A tyrosine set among aspartates distinguished the site examined here on an acyl carrier protein from Streptomyces. Its aromatic ring and a few aliphatic neighbours offered a hydrophobic patch on an otherwise acidic surface, formed mostly of loops. The binder was a 124-residue nanobody, numbered sequentially along its chain. All structures and binding effects described below were computed, and none was measured.

Target sequence: MNSAPLKAWIVQQFVPDITPAELDDDYDLIDSGLVDSLRLLRLIAWVCDANGIPPGEVQLTPDNFRSVNAIQAFVESAAAPHNSSKRDTK

Starting nanobody: QVQLVESGGGLVQAGGSLRLSCAASRRILVFKAVAWFRQAPGKEREFVAKIKISNGKTTYGDSVKGRFTISRDNAEYLVYLQMDSLKPEDTAVYYCAAAKPKRNFESEEDYTYWGQGTQVTVSS

Modelled complex:
Amino acid sequence: MNSAPLKAWIVQQFVPDITPAELDDDYDLIDSGLVDSLRLLRLIAWVCDANGIPPGEVQLTPDNFRSVNAIQAFVESAAAPHNSSKRDTK
Amino acid sequence: QVQLVESGGGLVQAGGSLRLSCAASRRILVFKAVAWFRQAPGKEREFVAKIKISNGKTTYGDSVKGRFTISRDNAEYLVYLQMDSLKPEDTAVYYCAAAKPKRNFESEEDYTYWGQGTQVTVSS
Repeated sequence: MNSAPLKAWIVQQFVPDITPAELDDDYDLIDSGLVDSLRLLRLIAWVCDANGIPPGEVQLTPDNFRSVNAIQAFVESAAAPHNSSKRDTK
Repeated sequence: QVQLVESGGGLVQAGGSLRLSCAASRRILVFKAVAWFRQAPGKEREFVAKIKISNGKTTYGDSVKGRFTISRDNAEYLVYLQMDSLKPEDTAVYYCAAAKPKRNFESEEDYTYWGQGTQVTVSS
């Protein structure tokens, strides 16, 4: 997945005084305190909506959202196993 | 534009403690690492300590391990060097430095931004 929209959203929402490129992809969003529990809910909701991921079909743990890299891996994992679950029905 | 300003240096007796501060003009999170270096008269600049900003992992030079602690402030603009059990050989000008993306961060050429330094003098 392209990380640019994700980084832009995180920066705009939580730290708008930097550019998206200045946010390190492995920056620990949670242990740093940048993303608290309320911000985490907003982040999860946006990530799932932006990537077409139904929240009930995946495990939504803080570790999956700890960094840009973790979120990208989560999105790729959520898309890969059932990516072609679009039904071929007539 | 990044500016780094050190403070907290001074004169202290051997066995004593000092806490140095490095104030950045930008949020620390824009850097890969922040480090302290020091230079004694007639010597080359020496790595003291670094903190990797992404995960908070710290690394220390062999001569200061167990005595010095690098940390960062929750407000994300300050990095500290707590110096305990100070020795006369710790006498030096201490510099704060910050790095954009590089791998090792223990060499001075890995750091792009530098403060002007703060003098630490340890008397016996």

In the starting model, the nanobody's CDR1 formed salt bridges from Arg26 to target Glu22, from Arg27 to target Asp17 and from Lys32 to target Asp24. Arg27 also lay against target Val15, Leu29 against target Ile18 and Tyr27, and Val30 against target Ile18 and Glu22. In CDR2, Ile53 rested on target Tyr27, while Ser54 touched target Asp26 and made a backbone-to-backbone hydrogen bond with target Asp28. All mutations were in the nanobody, and each trial was built on and compared with the best design so far.

The first trial, R26Y/I53E/S54R, sharply decreased predicted affinity. No reliable binding pose was found, so the new contacts were unknown. Tyrosine could not reproduce the salt bridge from Arg26 to target Glu22, and glutamate replaced the hydrophobic partner of target Tyr27 with a negative charge on an acidic surface. Either could have contributed, as could the bulk of Arg54.

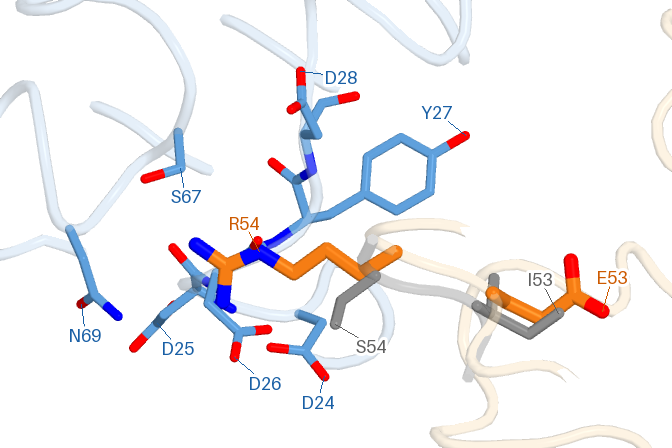
S54R and I53E laid onto the earlier pose near target Asp26, Tyr27 and Asp28, with old side chains in gray, new ones in orange and target residues in blue. These views use one predicted model apiece and draw its polar contacts as dashes; only those that persist from model to model count as bonds in the text.

With R27K/I53L/S54H, predicted affinity also fell steeply, and the complex could not be modelled with confidence. Lysine kept the charge of Arg27 but lacked the flat guanidinium group available to pair with target Asp17. Leucine moved the branch point of the side chain facing target Tyr27, and histidine put a ring in place of a small serine. Shape may therefore have mattered alongside charge and hydrophobicity.

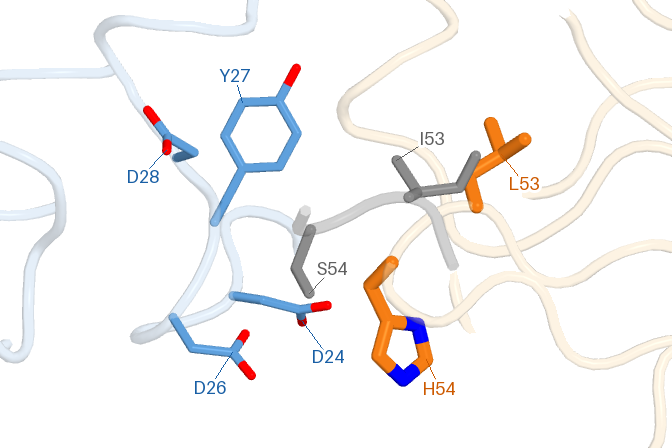
S54H and I53L beside target Asp26, Tyr27 and Asp28.

L29W/I53G/K100N produced a large decrease in predicted affinity and left the pose uncertain. Both nanobody residues touching target Tyr27 had changed, with Leu29 becoming much larger and Ile53 losing its side chain. Lys100, in CDR3, had made no stable contact, although its replacement removed a charge complementary to the target.

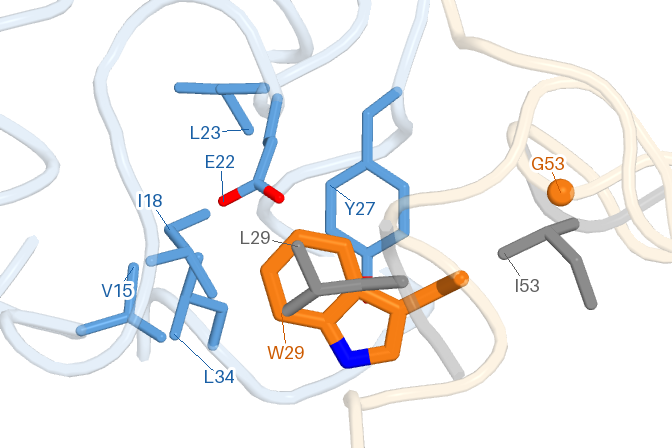
L29W and I53G with target Ile18, Leu23 and Tyr27.

In the fourth trial, T58K/N104P/D110E increased predicted affinity and became the best design so far. Neither position 58 in CDR2 nor positions 104 and 110 in CDR3 touched the target consistently, before or after mutation, so contacts did not explain the gain. The lysine may have improved overall charge complementarity, or the proline may have stiffened CDR3.

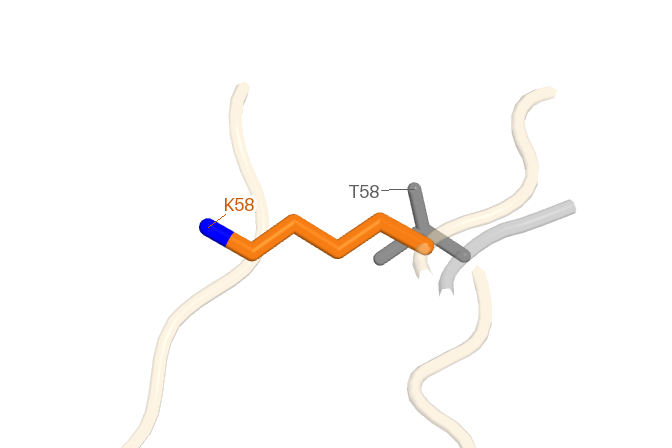
T58K, with no target residue close enough to be drawn.

R27H/V30R/S54F greatly decreased predicted affinity, and the nanobody adopted a different pose. His27 and Arg30 made no lasting contact, giving up the salt bridge to target Asp17 and the packing that their predecessors had supplied. Phe54 now lay against target Val15, Ile18 and Tyr27, and its backbone hydrogen bond went to target Asp24 instead of Asp28. The aromatic ring had found the hydrophobic patch, but this apparently did not compensate for the lost CDR1 contacts.

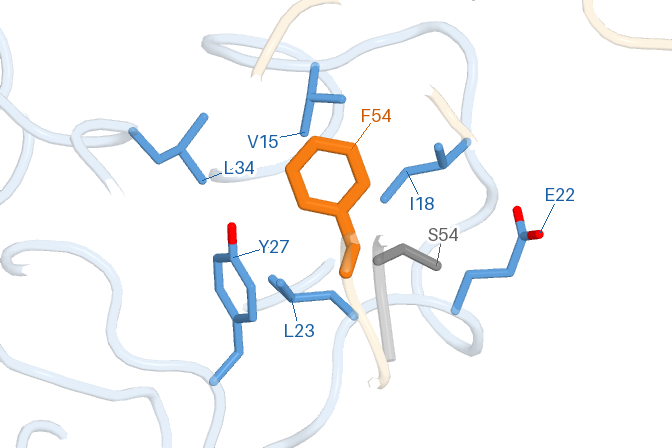
S54F near target Val15, Ile18 and Tyr27, with the old binder laid onto the new pose.

Predicted affinity dropped markedly with L29M/I53K/S54Y, for which no dependable pose emerged. Flexible methionine replaced the leucine on target Ile18 and Tyr27, lysine put a charge where Ile53 had met the same tyrosine, and position 54 again became aromatic. A positive charge might have suited the site as a whole, but perhaps not this hydrophobic part of it.

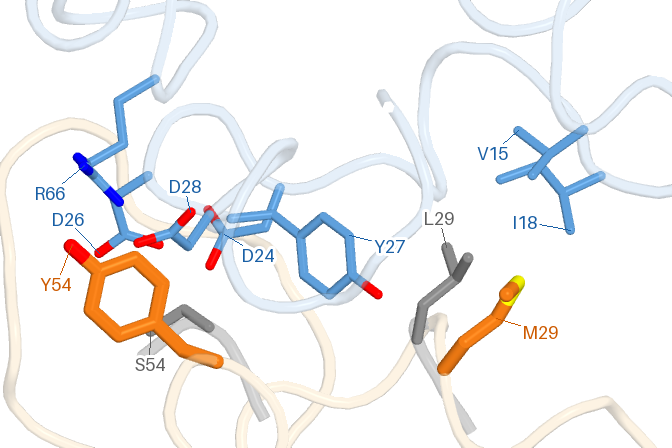
S54Y and L29M among target Ile18, Asp26, Tyr27 and Asp28.

The seventh trial, I53Q/S54N/R103Y, decreased predicted affinity, though less severely. Gln53 only grazed target Tyr27, where isoleucine had packed against it. Asn54 kept the backbone hydrogen bond to target Asp28 but lost the contact with Asp26, and CDR3 position 103 made no consistent contact as either residue. The poorer packing of CDR2 was a plausible cause, and the retained hydrogen bond suggested that this bond alone did not account for the fit of serine.

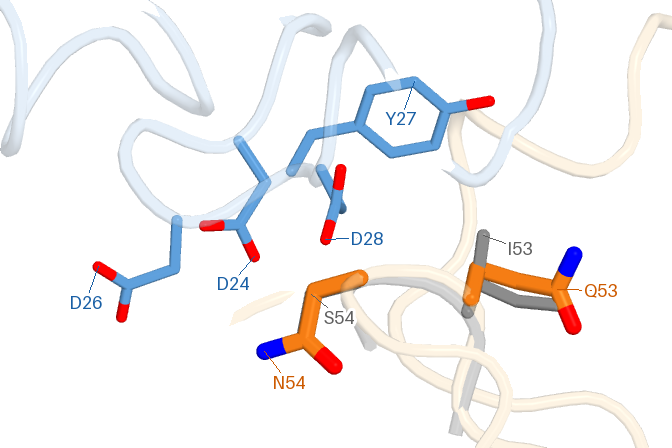
S54N and I53Q next to target Asp26, Tyr27 and Asp28.

L29Y/S54D/R103K brought a steep decrease in predicted affinity, with no trustworthy model of the complex. Aspartate at position 54 would have faced target Asp26 and Asp28, inviting repulsion, while tyrosine may have been too large for the place of Leu29. The change at position 103 conserved the charge of a residue that had no regular partner on the target.

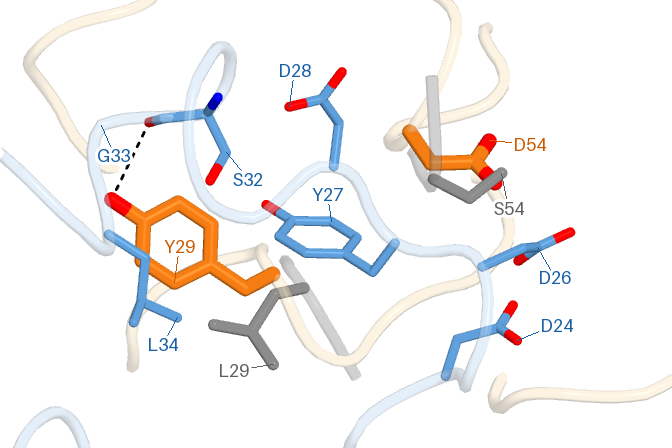
L29Y and S54D with target Asp26, Tyr27, Asp28 and Leu34.

For R27T/I53G/S54I, the decrease in predicted affinity was again large and the pose unresolved. Short, neutral threonine could not form the salt bridge to target Asp17, and glycine left no side chain to cover target Tyr27. Isoleucine at position 54 would have brought a branched hydrocarbon close to the target's aspartates.

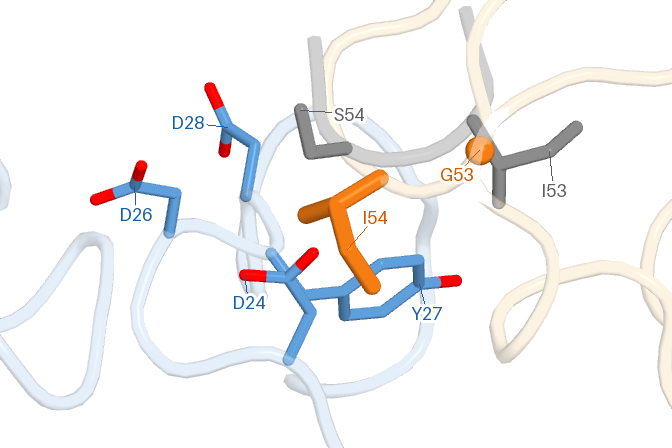
S54I and I53G laid onto the earlier pose beside target Asp26, Tyr27 and Asp28.

R26Y/R27K/S54M strongly decreased predicted affinity and yielded no convincing pose. Both CDR1 arginines, the partners of target Glu22 and Asp17, were replaced, and a long methionine took the place of the serine beside target Asp26. Ile53 was untouched, so retaining it was not enough to hold the complex in the model.

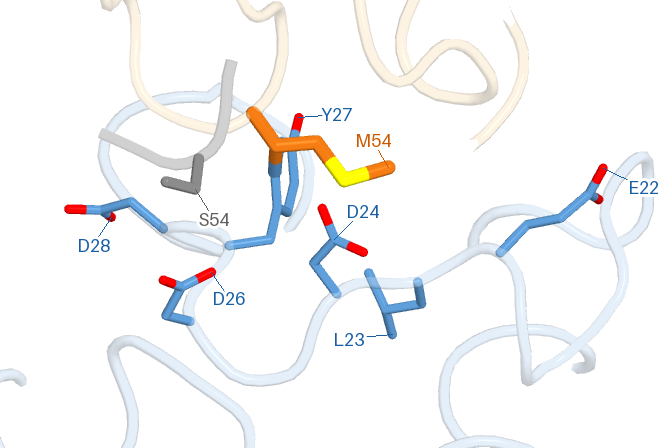
S54M near target Asp24, Asp26, Tyr27 and Asp28.

In the eleventh trial, R27K/I53L/R103L caused a large fall in predicted affinity, again without a reliable pose. It shared R27K and I53L with the second trial but kept Ser54. Since Arg103 had made no stable contact, suspicion fell on the two seemingly conservative mutations, facing target Asp17 and Tyr27 respectively, although their effects could not be separated.

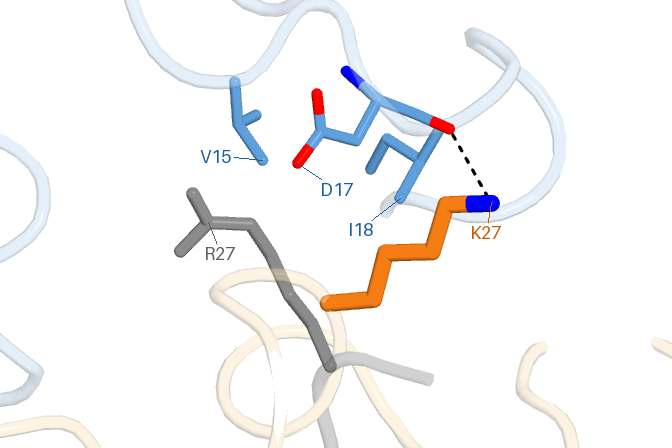
R27K beside target Val15, Asp17 and Ile18.

Predicted affinity decreased considerably with R26S/I53M/S54R, and the binding mode could not be established. Serine removed the charge paired with target Glu22, and methionine offered target Tyr27 a more flexible partner than isoleucine. Arg54 looked complementary to the nearby aspartates, but as in the first trial, any attraction was insufficient to rescue the combination.

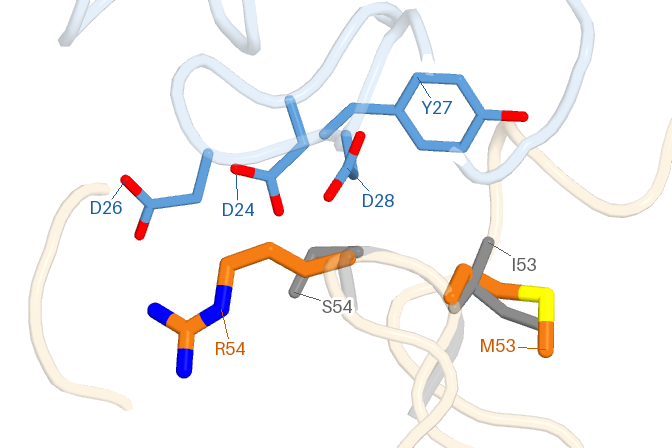
S54R and I53M laid onto the earlier pose near target Asp26, Tyr27 and Asp28.

R26G/R27Y/L29I likewise gave a major decrease in predicted affinity and no credible pose. These mutations were confined to CDR1, so an intact CDR2 did not suffice. The loss of the charges facing target Glu22 and Asp17 seemed a likelier cause than the modest reshaping of the side chain on target Ile18 and Tyr27.

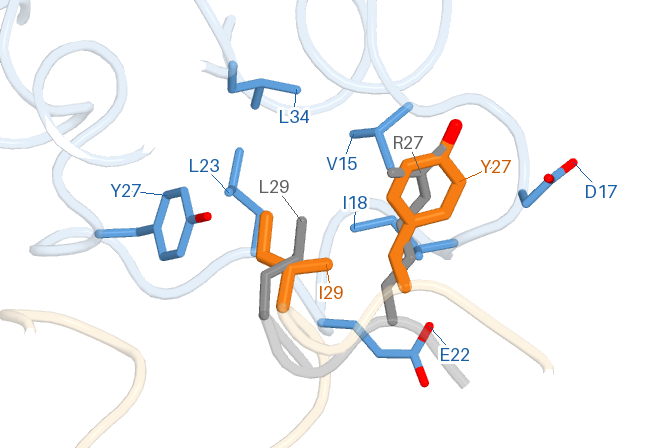
L29I and R27Y with target Val15, Asp17, Ile18 and Tyr27.

With R26Y/I53Y/S54T, predicted affinity was far lower and the placement of the nanobody uncertain. The salt bridge to target Glu22 was again forfeited. Tyr53 could in principle have stacked on target Tyr27, and Thr54 kept a hydroxyl group, but both added bulk where CDR2 approached the target backbone.

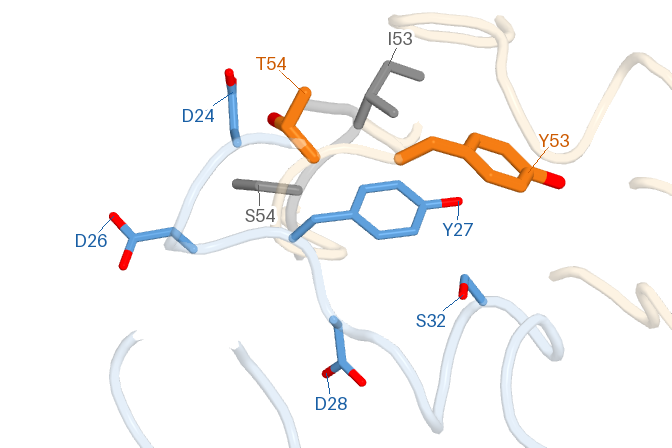
S54T and I53Y alongside target Asp26, Tyr27 and Asp28.

The fifteenth trial, L29W/I53V/S54T, sharply decreased predicted affinity and gave no dependable pose despite keeping every charged residue. Tryptophan may have crowded target Ile18 and Tyr27, while valine shortened the side chain on Tyr27 and threonine added a methyl group near target Asp26. The result suggested that charge complementarity also needed a close steric fit.

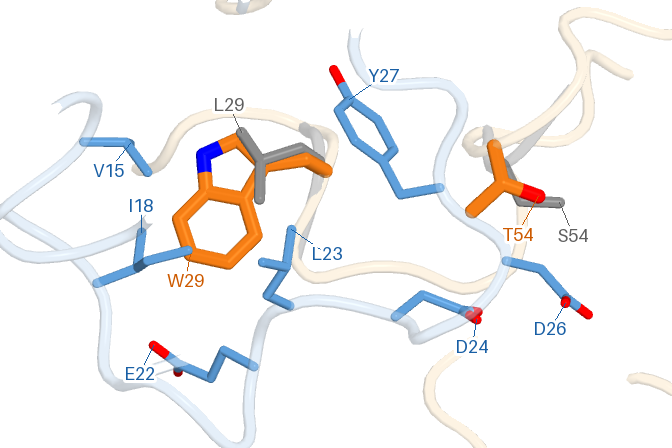
L29W and S54T laid onto the earlier pose among target Ile18, Asp26 and Tyr27.

P101E/S107V/E109D increased predicted affinity, and these mutations joined those of the fourth trial in the best design so far. All lay in CDR3, and none of the old or new residues contacted the target stably. An effect on loop conformation was possible, but the contacts offered no explanation. The gain came despite an added negative charge, which argued against net charge as a sufficient guide.

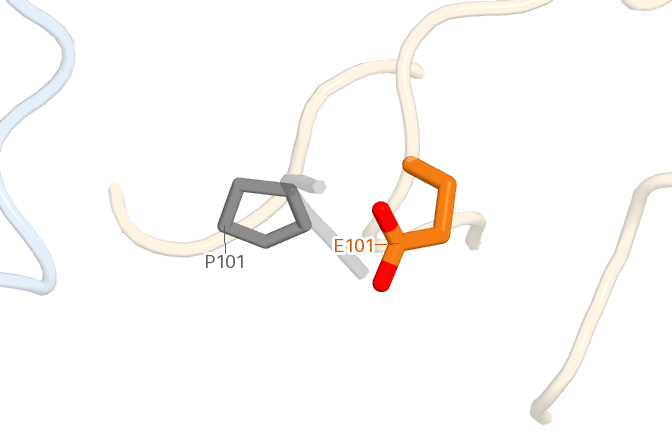
P101E, with no target residue near enough to be shown.

Predicted affinity increased again with I28L/V34M/R103S, which was carried forward. The mutated positions, 28 and 34 in CDR1 and 103 in CDR3, had no lasting target contacts before or after, but the interface changed around them. Leu29 extended its packing to target Leu23, and framework Asn74 gained a hydrogen bond to the backbone of target Ser32, while framework Tyr77 lost one to target Asp17. The mutations may have adjusted how CDR1 was seated, though none could be credited individually.

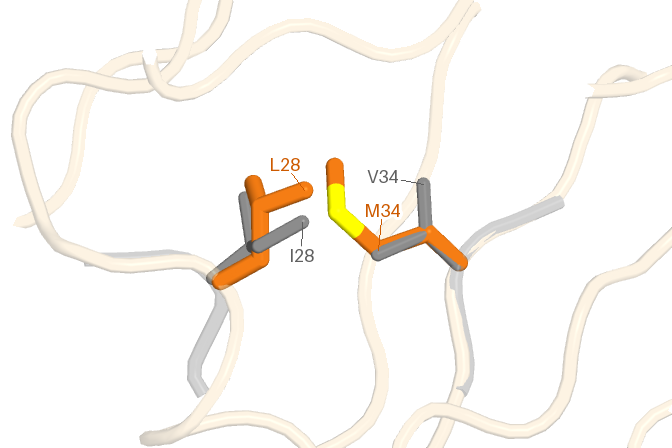
I28L and V34M, with no target residue within drawing distance.

L29I/K58T/T112D left predicted affinity essentially unchanged and was not retained. Ile29 met target Ile18, Leu23 and Tyr27 just as leucine had, supporting the inference that the arginine replacements had mattered more in the thirteenth trial. Positions 58 in CDR2 and 112 in CDR3 made no stable contacts in either form. The return to Thr58 without evident cost also cast doubt on the lysine as the source of the fourth trial's gain.

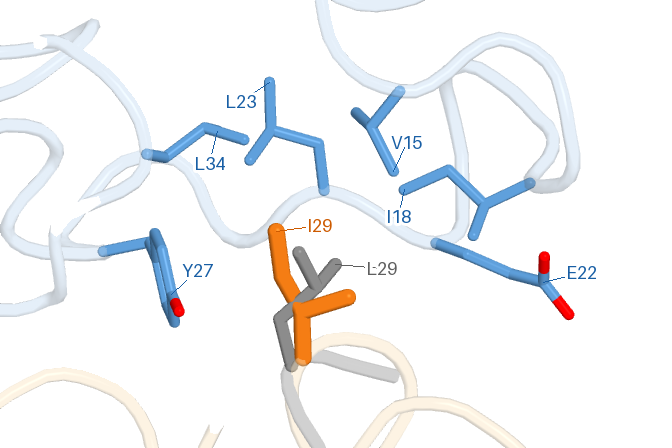
L29I against target Ile18, Leu23 and Tyr27.

The best design overall was that of the seventeenth trial, which carried I28L/V34M/T58K/P101E/R103S/N104P/S107V/E109D/D110E. Its predicted affinity was much higher than at the start, and its interface was modelled with confidence. The original contact residues of CDR1 and CDR2 were all retained. In CDR3, Lys100 and Lys102, neither of them mutated, formed salt bridges with target Glu22 and Asp26 respectively, which had been absent from the starting interface.

Final nanobody: QVQLVESGGGLVQAGGSLRLSCAASRRLLVFKAMAWFRQAPGKEREFVAKIKISNGKKTYGDSVKGRFTISRDNAEYLVYLQMDSLKPEDTAVYYCAAAKEKSPFEVEDEYTYWGQGTQVTVSS

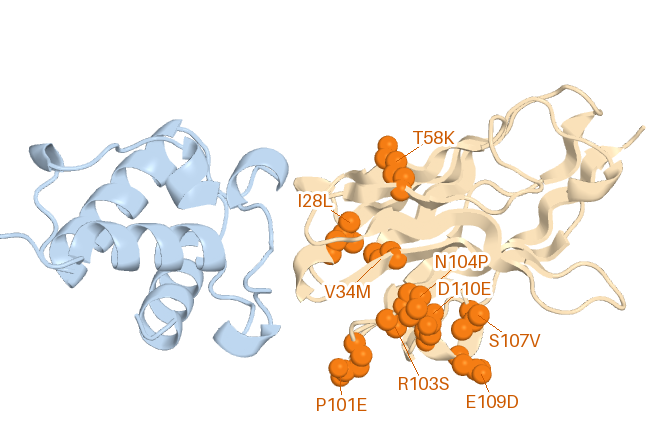
The whole final complex, with the target in pale blue, the nanobody in pale orange and side chains that differ from the start as orange spheres.

For this target, the predictions favored a compact aliphatic core surrounded by well-placed positive charges. The core called for leucine or isoleucine at nanobody position 29 on target Ile18, Leu23 and Tyr27, valine at 30 on target Ile18, and isoleucine at 53 on target Tyr27. Around it, the favored design placed Arg27 at target Asp17, Arg26 and Lys100 at target Glu22, Lys32 at target Asp24 and Lys102 at target Asp26. A small serine at 54 suited the close approach to the backbone of target Asp28, and Asn74 added a hydrogen bond to target Ser32.

The predictions disfavored combinations that replaced either CDR1 arginine, even with lysine at 27, put an aromatic ring at 29, altered Ile53 or enlarged Ser54. Because mutations were always made in groups, these were patterns rather than individual effects. Every predicted gain came from preserving the contact residues and varying positions that did not themselves touch the target, chiefly in CDR3.